Q: The target is an HTH LytTR-type domain-containing protein from Lactobacillales.

Target sequence: MKLLLKEDANIEETMIEVTYKTYDRKLQQLINLVEEKNIDLPGKYQGETHFINMKDVCYIESVDNLTFLYTDQLVFESKEKLYFFEERLLNTSFLRISKNTLLNMDYLKSVSVLPNYKLEAKLLNLEKLVINRHYTKNIKAYLNI

Starting minibinder sequence: GEEDLSRIEQAELRRRRRREEFLASAGTPDDRNAWQVDPRLYKGEEYEDMERLLQALKRLKEQ

The two are predicted to dock like this:
């Protein structure tokens, strides 16, 4: 993959132009990165299917073969597996923090050390989650710490 | 159904307990020593968005 940067003082916003041979997973990940704000996630509330913008979702949790999408106001239910959401959210602000949980890093307020090589994530929506040992390296890399 | 509401109610109870634990730990020595995340490092001006993009492109190249 080659990166070419071109300075142009006359453009209104930064543009990303991609030339590719094959529409593959790497290209999809790049598209997700650039268009993060336009990803909608399916979830049920009161029997109706909603499409929730990913920026409004604080975290996604799998419990007892059901998946829950937590926003500031509501909890949505889904029969989709956690890996469905993880794949859809590749190269976004979402990171897996345990076997059962994806965290939107945009809601992360602070991180502290816990016993047994775990981290505690305090969120802007006033919740605490545990980042399990296996996932701490990816979290630290994302945060550049 | 009521069973669906029970599962949603269980999820809301878990969230409520997490919020109670959050409030209980506020201002403790561990809380004051926590690494604070600056939202401006992940949002805000174009340069910060570009740096995040460049880091993500580097990760894709290494795959």
């Amino acid at each position: 993959m080659k990166l070419l940067l071109k300075e142009d003082a006359n453009i209104e916003e930064t543009m990303i132009e991609v030339t590719y041979k094959t529409y593959d997973r790497k290209l999809q990940q790049l598209i997700n990165l650039v268009e993060e704000k336009n990803i909608d996630l399916p979830g049920k509330y009161q029997g109706e299917t909603h499409f929730i913008n990913m920026k409004d979702v604080c975290y996604i949790e799998s419990v007892d073969n059901l998946t829950f999408l937590y926003t500031d106001q509501l909890v949505f239910e889904s029969k989709e597996k956690l890996y469905f959401f993880e794949e859809r959210l590749l190269n976004t602000s979402f990171l897996r923090i345990s076997k059962n949980t994806l965290l939107n890093m945009d809601y992360l307020k602070s991180v502290s050390v816990l016993p047994n090589y775990k981290l505690e994530a305090k969120l802007l929506n006033l919740e605490k989650l545990v980042i399990n040992r296996h996932y701490t390296k990816n979290i630290k890399a994302y945060l550049n710490i | 159904g009521e069973e669906d509401l029970s599962r949603i109610e269980q999820a809301e109870l878990r969230r409520r307990r997490r919020r109670e634990e959050f409030l209980a730990s506020a201002g403790t020595p561990d809380d004051r020593n926590a690494w604070q995340v600056d939202p401006r490092l992940y949002k805000g001006e174009e340069y910060e968005d570009m740096e995040r993009l460049l880091q993500a492109l580097k990760r894709l190249k290494e795959q």

All structures and outcomes here come from comparing computed predictions, not from measurements.

Does substituting R to Y at position 15 of the binder damage the interface?

A: Yes, predicted binding suffers. In the binder's first helix, R15 lies against target Y70 and E127 and hydrogen bonds to the backbone of T71. With tyrosine, the binder cannot be placed reliably. A rigid ring may be unable to follow the flexible arginine's path to that backbone. The starting sequence remains the working design.

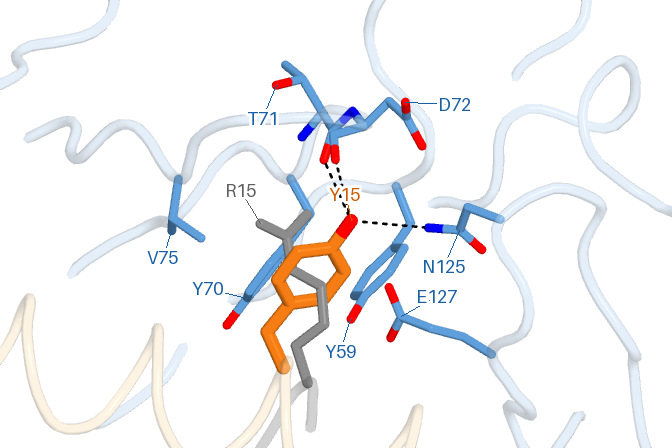
R to Y at position 15, with the old side chain gray, the new one orange and target residues, including Y70, T71 and E127, blue. Dashes in these pictures mark polar contacts in a single prediction; the text follows the consensus of the predictions, so the two can differ.

Q: What is the impact of pairing R to Y at position 15 with M to H at position 50?

A: Predicted binding strength decreases. Binder M50, in the third helix, touches target T14 in the working design. The variant's placement is uncertain, so histidine's own effect is unknown, but it does not rescue the tyrosine substitution.

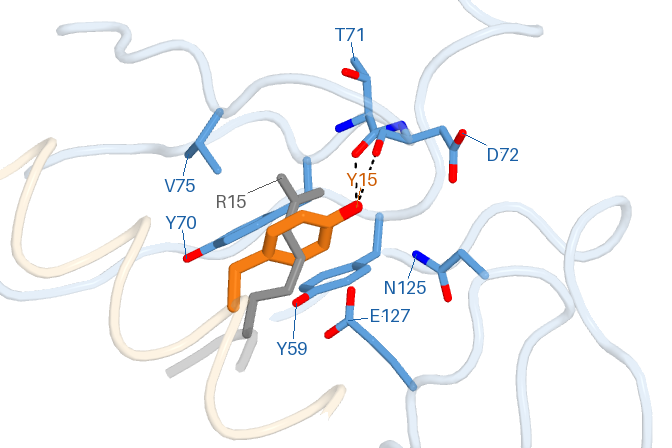
R to Y at position 15 in this double variant, near target Y70, T71 and E127.

Q: Is E to L at position 12, with F to Y at position 22, a gain or a loss?

A: Seemingly neither in the predictions, so the working design stays. Both sit in the first helix. Leucine meets target V75 just as glutamate does. Tyrosine keeps phenylalanine's contacts with target K122, L126, E127 and K128, and adds a hydrogen bond to K109. Elsewhere, binder W35 gains contact with target V111 and V113, while binder R19 loses its hydrogen bond to the target's N125 backbone.

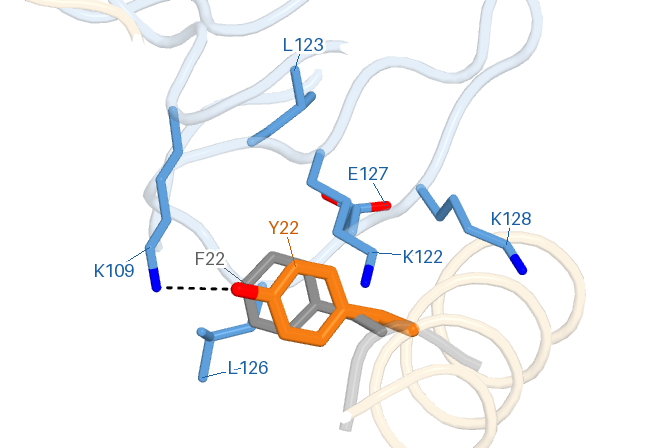
F to Y at position 22, among target K109, K122, L126, E127 and K128.

Q: Does V to T at position 37 make a stronger binder than the working design?

A: No, it is predicted to be weaker. Binder V37, in a loop, nestles against target L108, K109 and S110 and forms a backbone-to-backbone hydrogen bond with K109. The variant has no dependable binding geometry. Threonine is close to valine in shape but replaces a methyl with a hydroxyl, which may be costly to bury there.

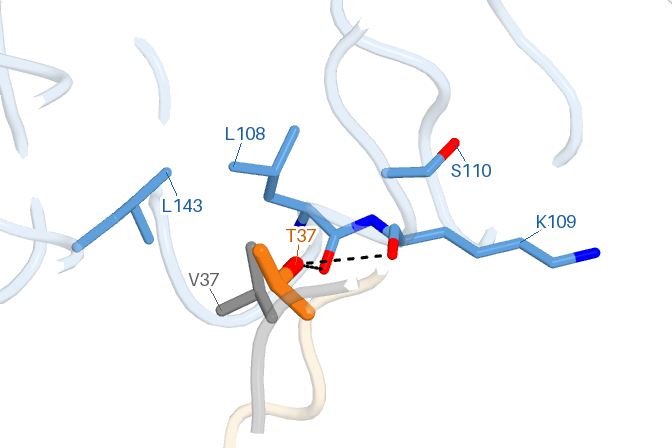
V to T at position 37, beside target L108, K109, S110 and L143.

Q: Is the interface harmed by F to K at position 22 together with L to Y at position 53?

A: Yes, binding is expected to suffer. Binder F22 rests on the target patch around K122 and K128, and L53, in the third helix, touches target I16. The new contacts are too uncertain to read. Lysine could be repelled by those target lysines, but its effect cannot be separated from the tyrosine's.

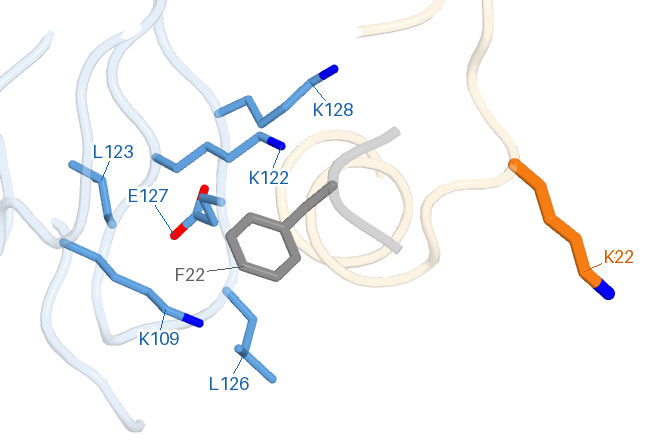
F to K at position 22, with the variant laid onto the earlier design's pose near target K122, L126 and K128.

Q: How does binding respond to R to V at position 15 plus F to V at position 22?

A: Modelled binding strength falls, and no trustworthy arrangement emerges. Valine cannot make arginine's side-chain hydrogen bond to target T71, and it offers less surface than phenylalanine to the patch around target L126. It also suits helices poorly. Any of these could contribute.

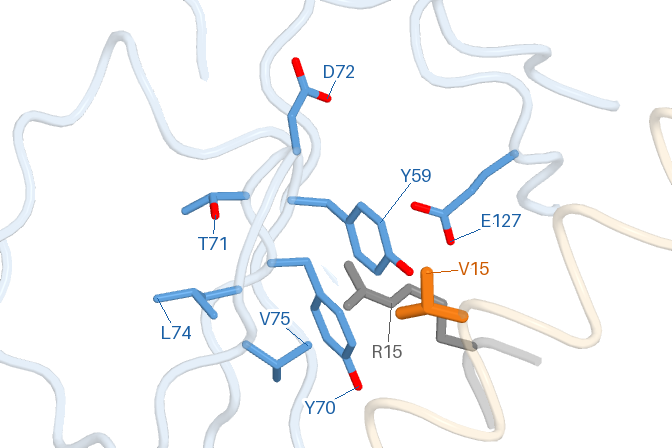
R to V at position 15, near target Y70, T71 and E127.

Q: Would you call A to I at position 26 a gain or a loss?

A: A wash, as computed. This binder loop position makes no lasting target contact with either side chain, which may explain its tolerance. Contacts appear elsewhere, from binder I8 to target F76 and binder W35 to target V111 and V113, without a net benefit. The substitution is not kept.

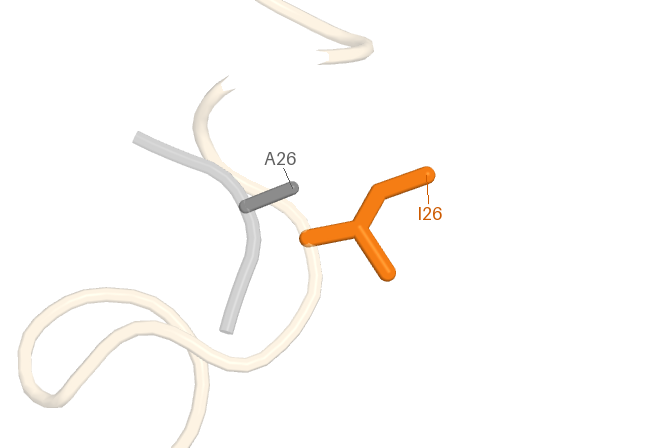
A to I at position 26, with no target residue close enough to be drawn.

Q: Is the variant with R to N at position 18 stronger than the working design?

A: No, weaker by prediction. From the first helix, binder R18 forms a salt bridge with target E61, hydrogen bonds to Y59 and lies along E127 and L129. Asparagine leaves the binder's position in doubt. Being short and neutral, it probably lacks both the reach and the charge that this site favors.

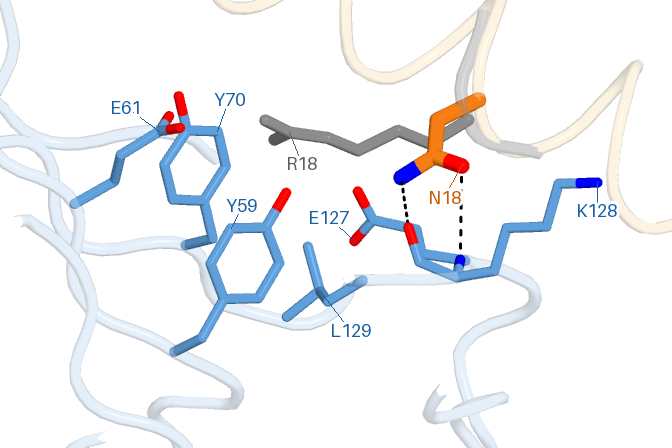
R to N at position 18, facing target Y59, E61, E127 and L129.

Q: Does R to L at position 18, combined with L to R at position 57, damage the interface?

A: Yes, computed binding suffers, with no reliable picture of the complex. Leucine cannot supply arginine's polar links to target Y59 and E61, so the loss is consistent with the asparagine result. Binder L57, in the third helix, only grazes target L3 and L30, but a charge there could also matter.

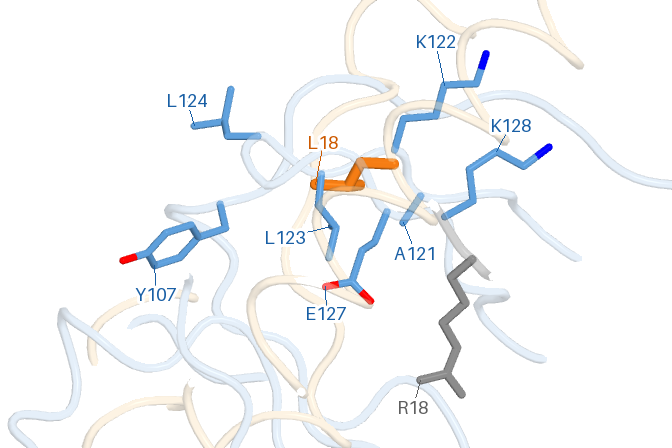
R to L at position 18, with the variant laid onto the earlier design's pose and target residues including Y107, K122 and E127 drawn.

Q: What does D to R at position 30 do to binding strength?

A: Predicted binding strength increases. In the binder's second helix, aspartate only brushes target S112. Arginine settles against S112 and L114 and hydrogen bonds to the backbone of V113, so its length seems to bridge a gap that aspartate cannot. This variant becomes the working design.

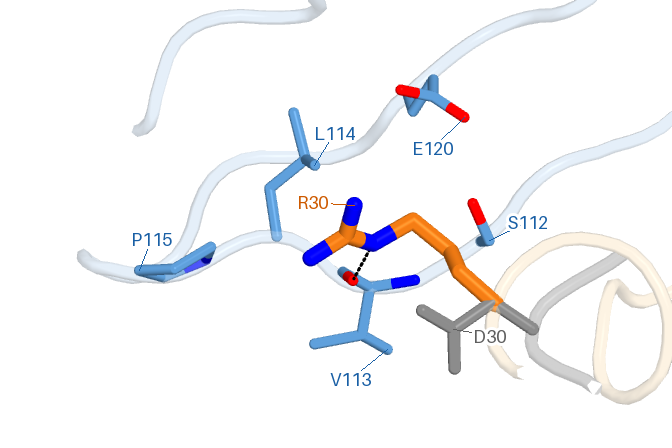
D to R at position 30, beside target S112, V113 and L114.

Q: Is R to Q at position 15 a gain or a loss for binding?

A: A predicted gain, and it is carried forward. In the working design, R15 hydrogen bonds to the backbone at target T71 and D72 and forms a salt bridge with E127. Glutamine keeps the T71 bond and the contacts with Y70 and E127, trading the salt bridge for a hydrogen bond.

Nearby, binder R19 gains a salt bridge with target D72 and contact with L126, though binder R7 leaves target F68. Unlike tyrosine or valine, glutamine is both slim and polar, and may hold this site while leaving room for R19.

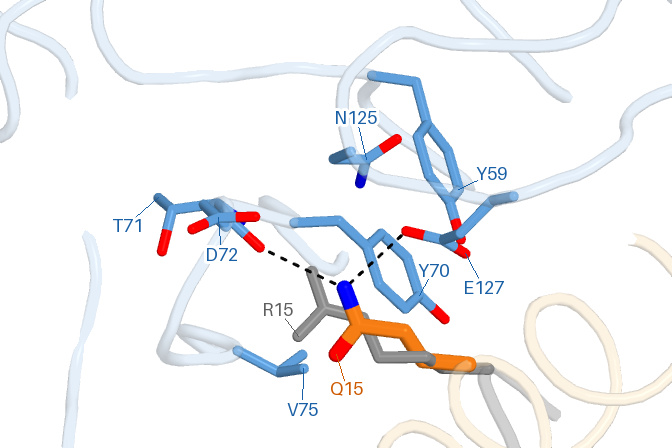
R to Q at position 15, near target Y70, T71, D72 and E127.

Q: Do S to F at position 25 and D to E at position 31 together give a stronger binder?

A: No, a far weaker one in the predictions. Both original residues engage target K122: S25, in the first helix, through a hydrogen bond, and D31, in the second, through a salt bridge. The variant cannot be positioned with confidence. Phenylalanine removes a hydroxyl and adds bulk, while glutamate moves the charge outward, so either might disturb that arrangement.

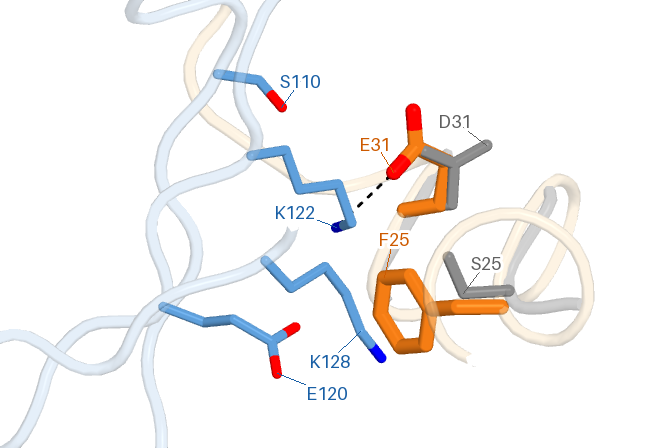
S to F at position 25 and D to E at position 31, around target S110, E120, K122 and K128.

Q: Would R to P at position 30 hurt the interface?

A: Yes, modelled binding suffers. Proline keeps none of arginine's steady contacts with target S112, V113 and L114. Binder S25 and D31 also lose their links to target K122, although binder L60 gains contact with target L30. Besides lacking reach, proline may alter how the second helix sits.

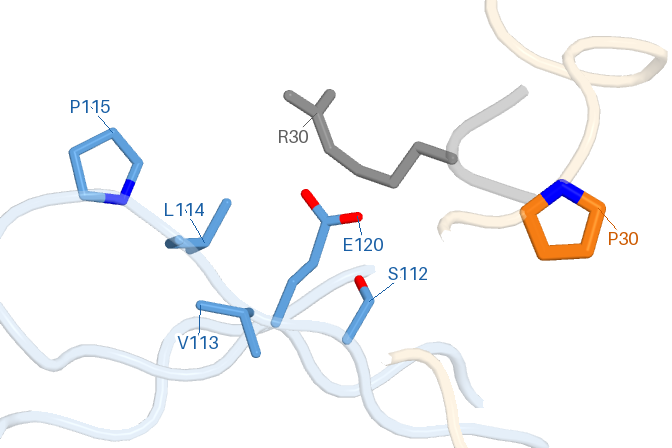
R to P at position 30, beside target S112, V113 and L114.

Q: What is the effect of Q to R at position 15 along with Y to L at position 47?

A: Predicted binding strength drops sharply, and the binder shifts on the target. Arginine still meets target Y70, T71 and E127 and reaches the Q73 backbone, but lacks glutamine's hydrogen bond to E127. Among other rearrangements, binder R19 trades contact with target L126 for a salt bridge with E127.

Position 47, in the third helix, has no persistent target contact before or after. Restoring arginine undoes an earlier gain, and losing tyrosine may add a cost that the contacts do not explain.

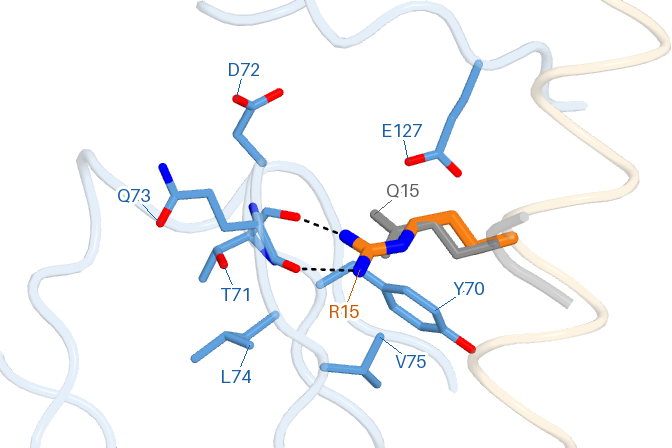
Q to R at position 15, near target Y70, T71, Q73 and E127.

Q: Does binding gain or lose from F to R at position 22 with L to F at position 53?

A: It loses heavily in the predictions, and the binding geometry is unresolved. Arginine replaces the ring lying between target K122 and K128 with a positive charge, while binder L53 has no stable target contact in the working design. This echoes the lysine variant, but both also alter position 53, so repulsion remains an inference.

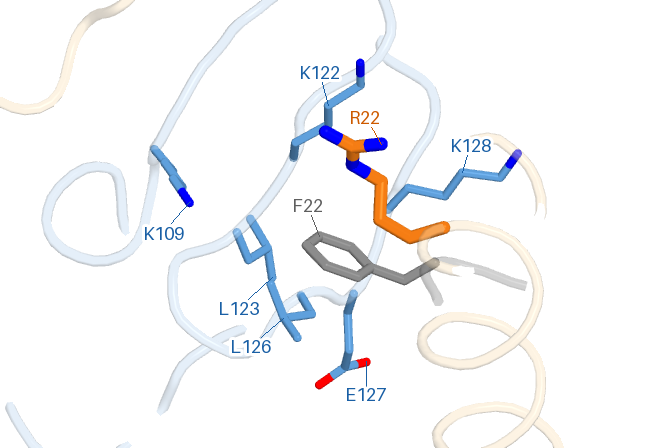
F to R at position 22, among target K122, L126, E127 and K128.

Q: Is F to Y at position 22, on its own, stronger than the working design?

A: No, predicted binding is equivalent, so phenylalanine stays. Tyrosine again covers the same patch and hydrogen bonds to target K109, and binder S25 gains contact with target K128. The shared ring seems to be what matters, while the extra bond may only repay the cost of taking its partners out of water.

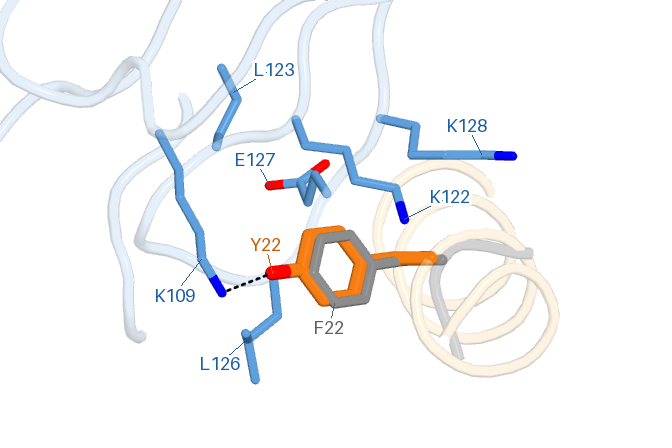
F to Y at position 22, near target K109, K122, L126 and K128.

Q: Does M to F at position 50 damage the interface?

A: No, binding is expected to hold about level. Methionine has no consistent target partner in the working design, whereas phenylalanine reaches target K26 and Q29. Loop contacts also reshuffle, with binder V37 replacing binder Y42 against target L143, for example. The added contacts bring no clear advantage, and methionine is retained.

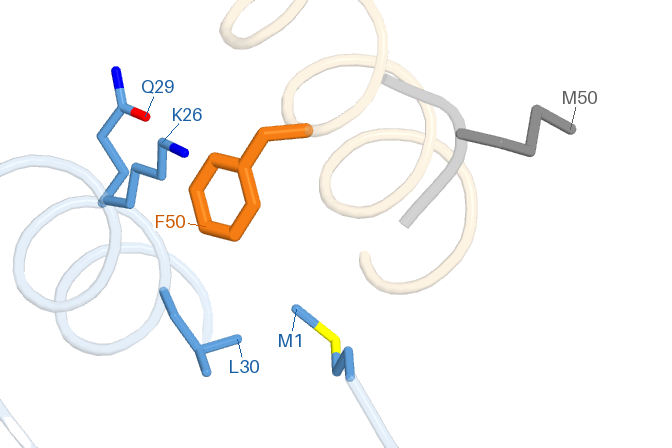
M to F at position 50, with the old binder laid onto the new pose near target M1, K26, Q29 and L30.

Q: How is binding affected by R to P at position 7 together with L to A at position 54?

A: Computed binding strength increases, and both substitutions are kept. Proline, early in the first helix where it is more easily tolerated, touches target L66 as arginine does. In the third helix, leucine has no steady target partner, and alanine just skims target V113.

The binder also shifts. Its S25 hydrogen bond moves from target K122 to K128, its R30 exchanges the bond to target V113 for one from its own backbone to S112, and its W35 leaves target I145 and meets K109. Smaller side chains may permit this fit, but neither substitution can be credited alone.

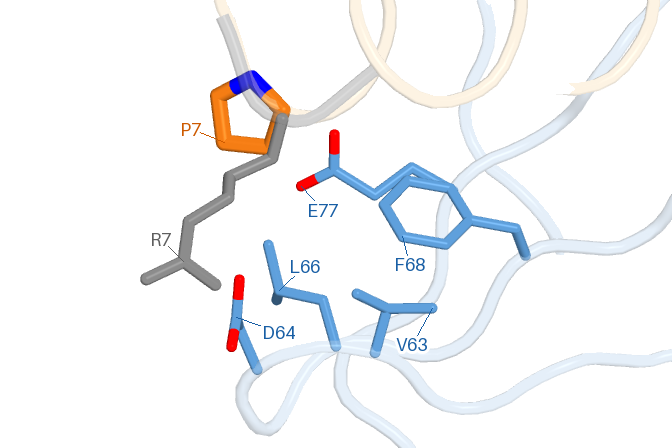
R to P at position 7, near target V63, L66 and F68.

Q: Which design ranks best overall?

A: The one carrying R to P at position 7, R to Q at position 15, D to R at position 30 and L to A at position 54. Its predicted binding is far better than the start's, and its interface is modelled with confidence.

Final sequence: GEEDLSPIEQAELRQRRRREEFLASAGTPRDRNAWQVDPRLYKGEEYEDMERLAQALKRLKEQ

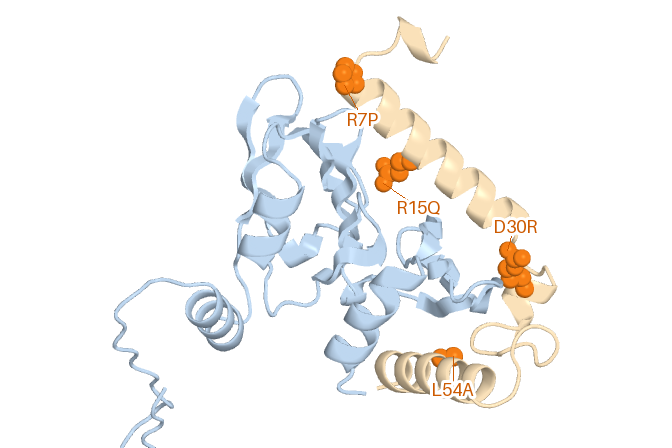
The whole final complex, with the target pale blue, the binder pale orange and side chains that differ from the start as orange spheres.

Q: What does this target want from a binder?

A: The predictions favor a first helix with glutamine at position 15 for target T71 and E127, a long positive side chain at 18 for target Y59 and E61, and an aromatic ring at 22 for the patch around target L126. They also favor arginine at 30 reaching target S112 and L114, and keeping the small polar pair S25 and D31 beside target K128 and K122.

In the final model, binder W35 pairs with the backbone of target V111, and binder Y42 engages target V113 through Y117. Binder L53 and L57 offer nonpolar surface around target I139, though the third helix's partners vary between models, making that lesson less certain.

The predictions argue against tyrosine at 15, asparagine at 18, proline at 30 and, at least in the starting pose, threonine at 37. Small or positively charged residues at 22 also look unfavorable, although that evidence comes only from paired substitutions.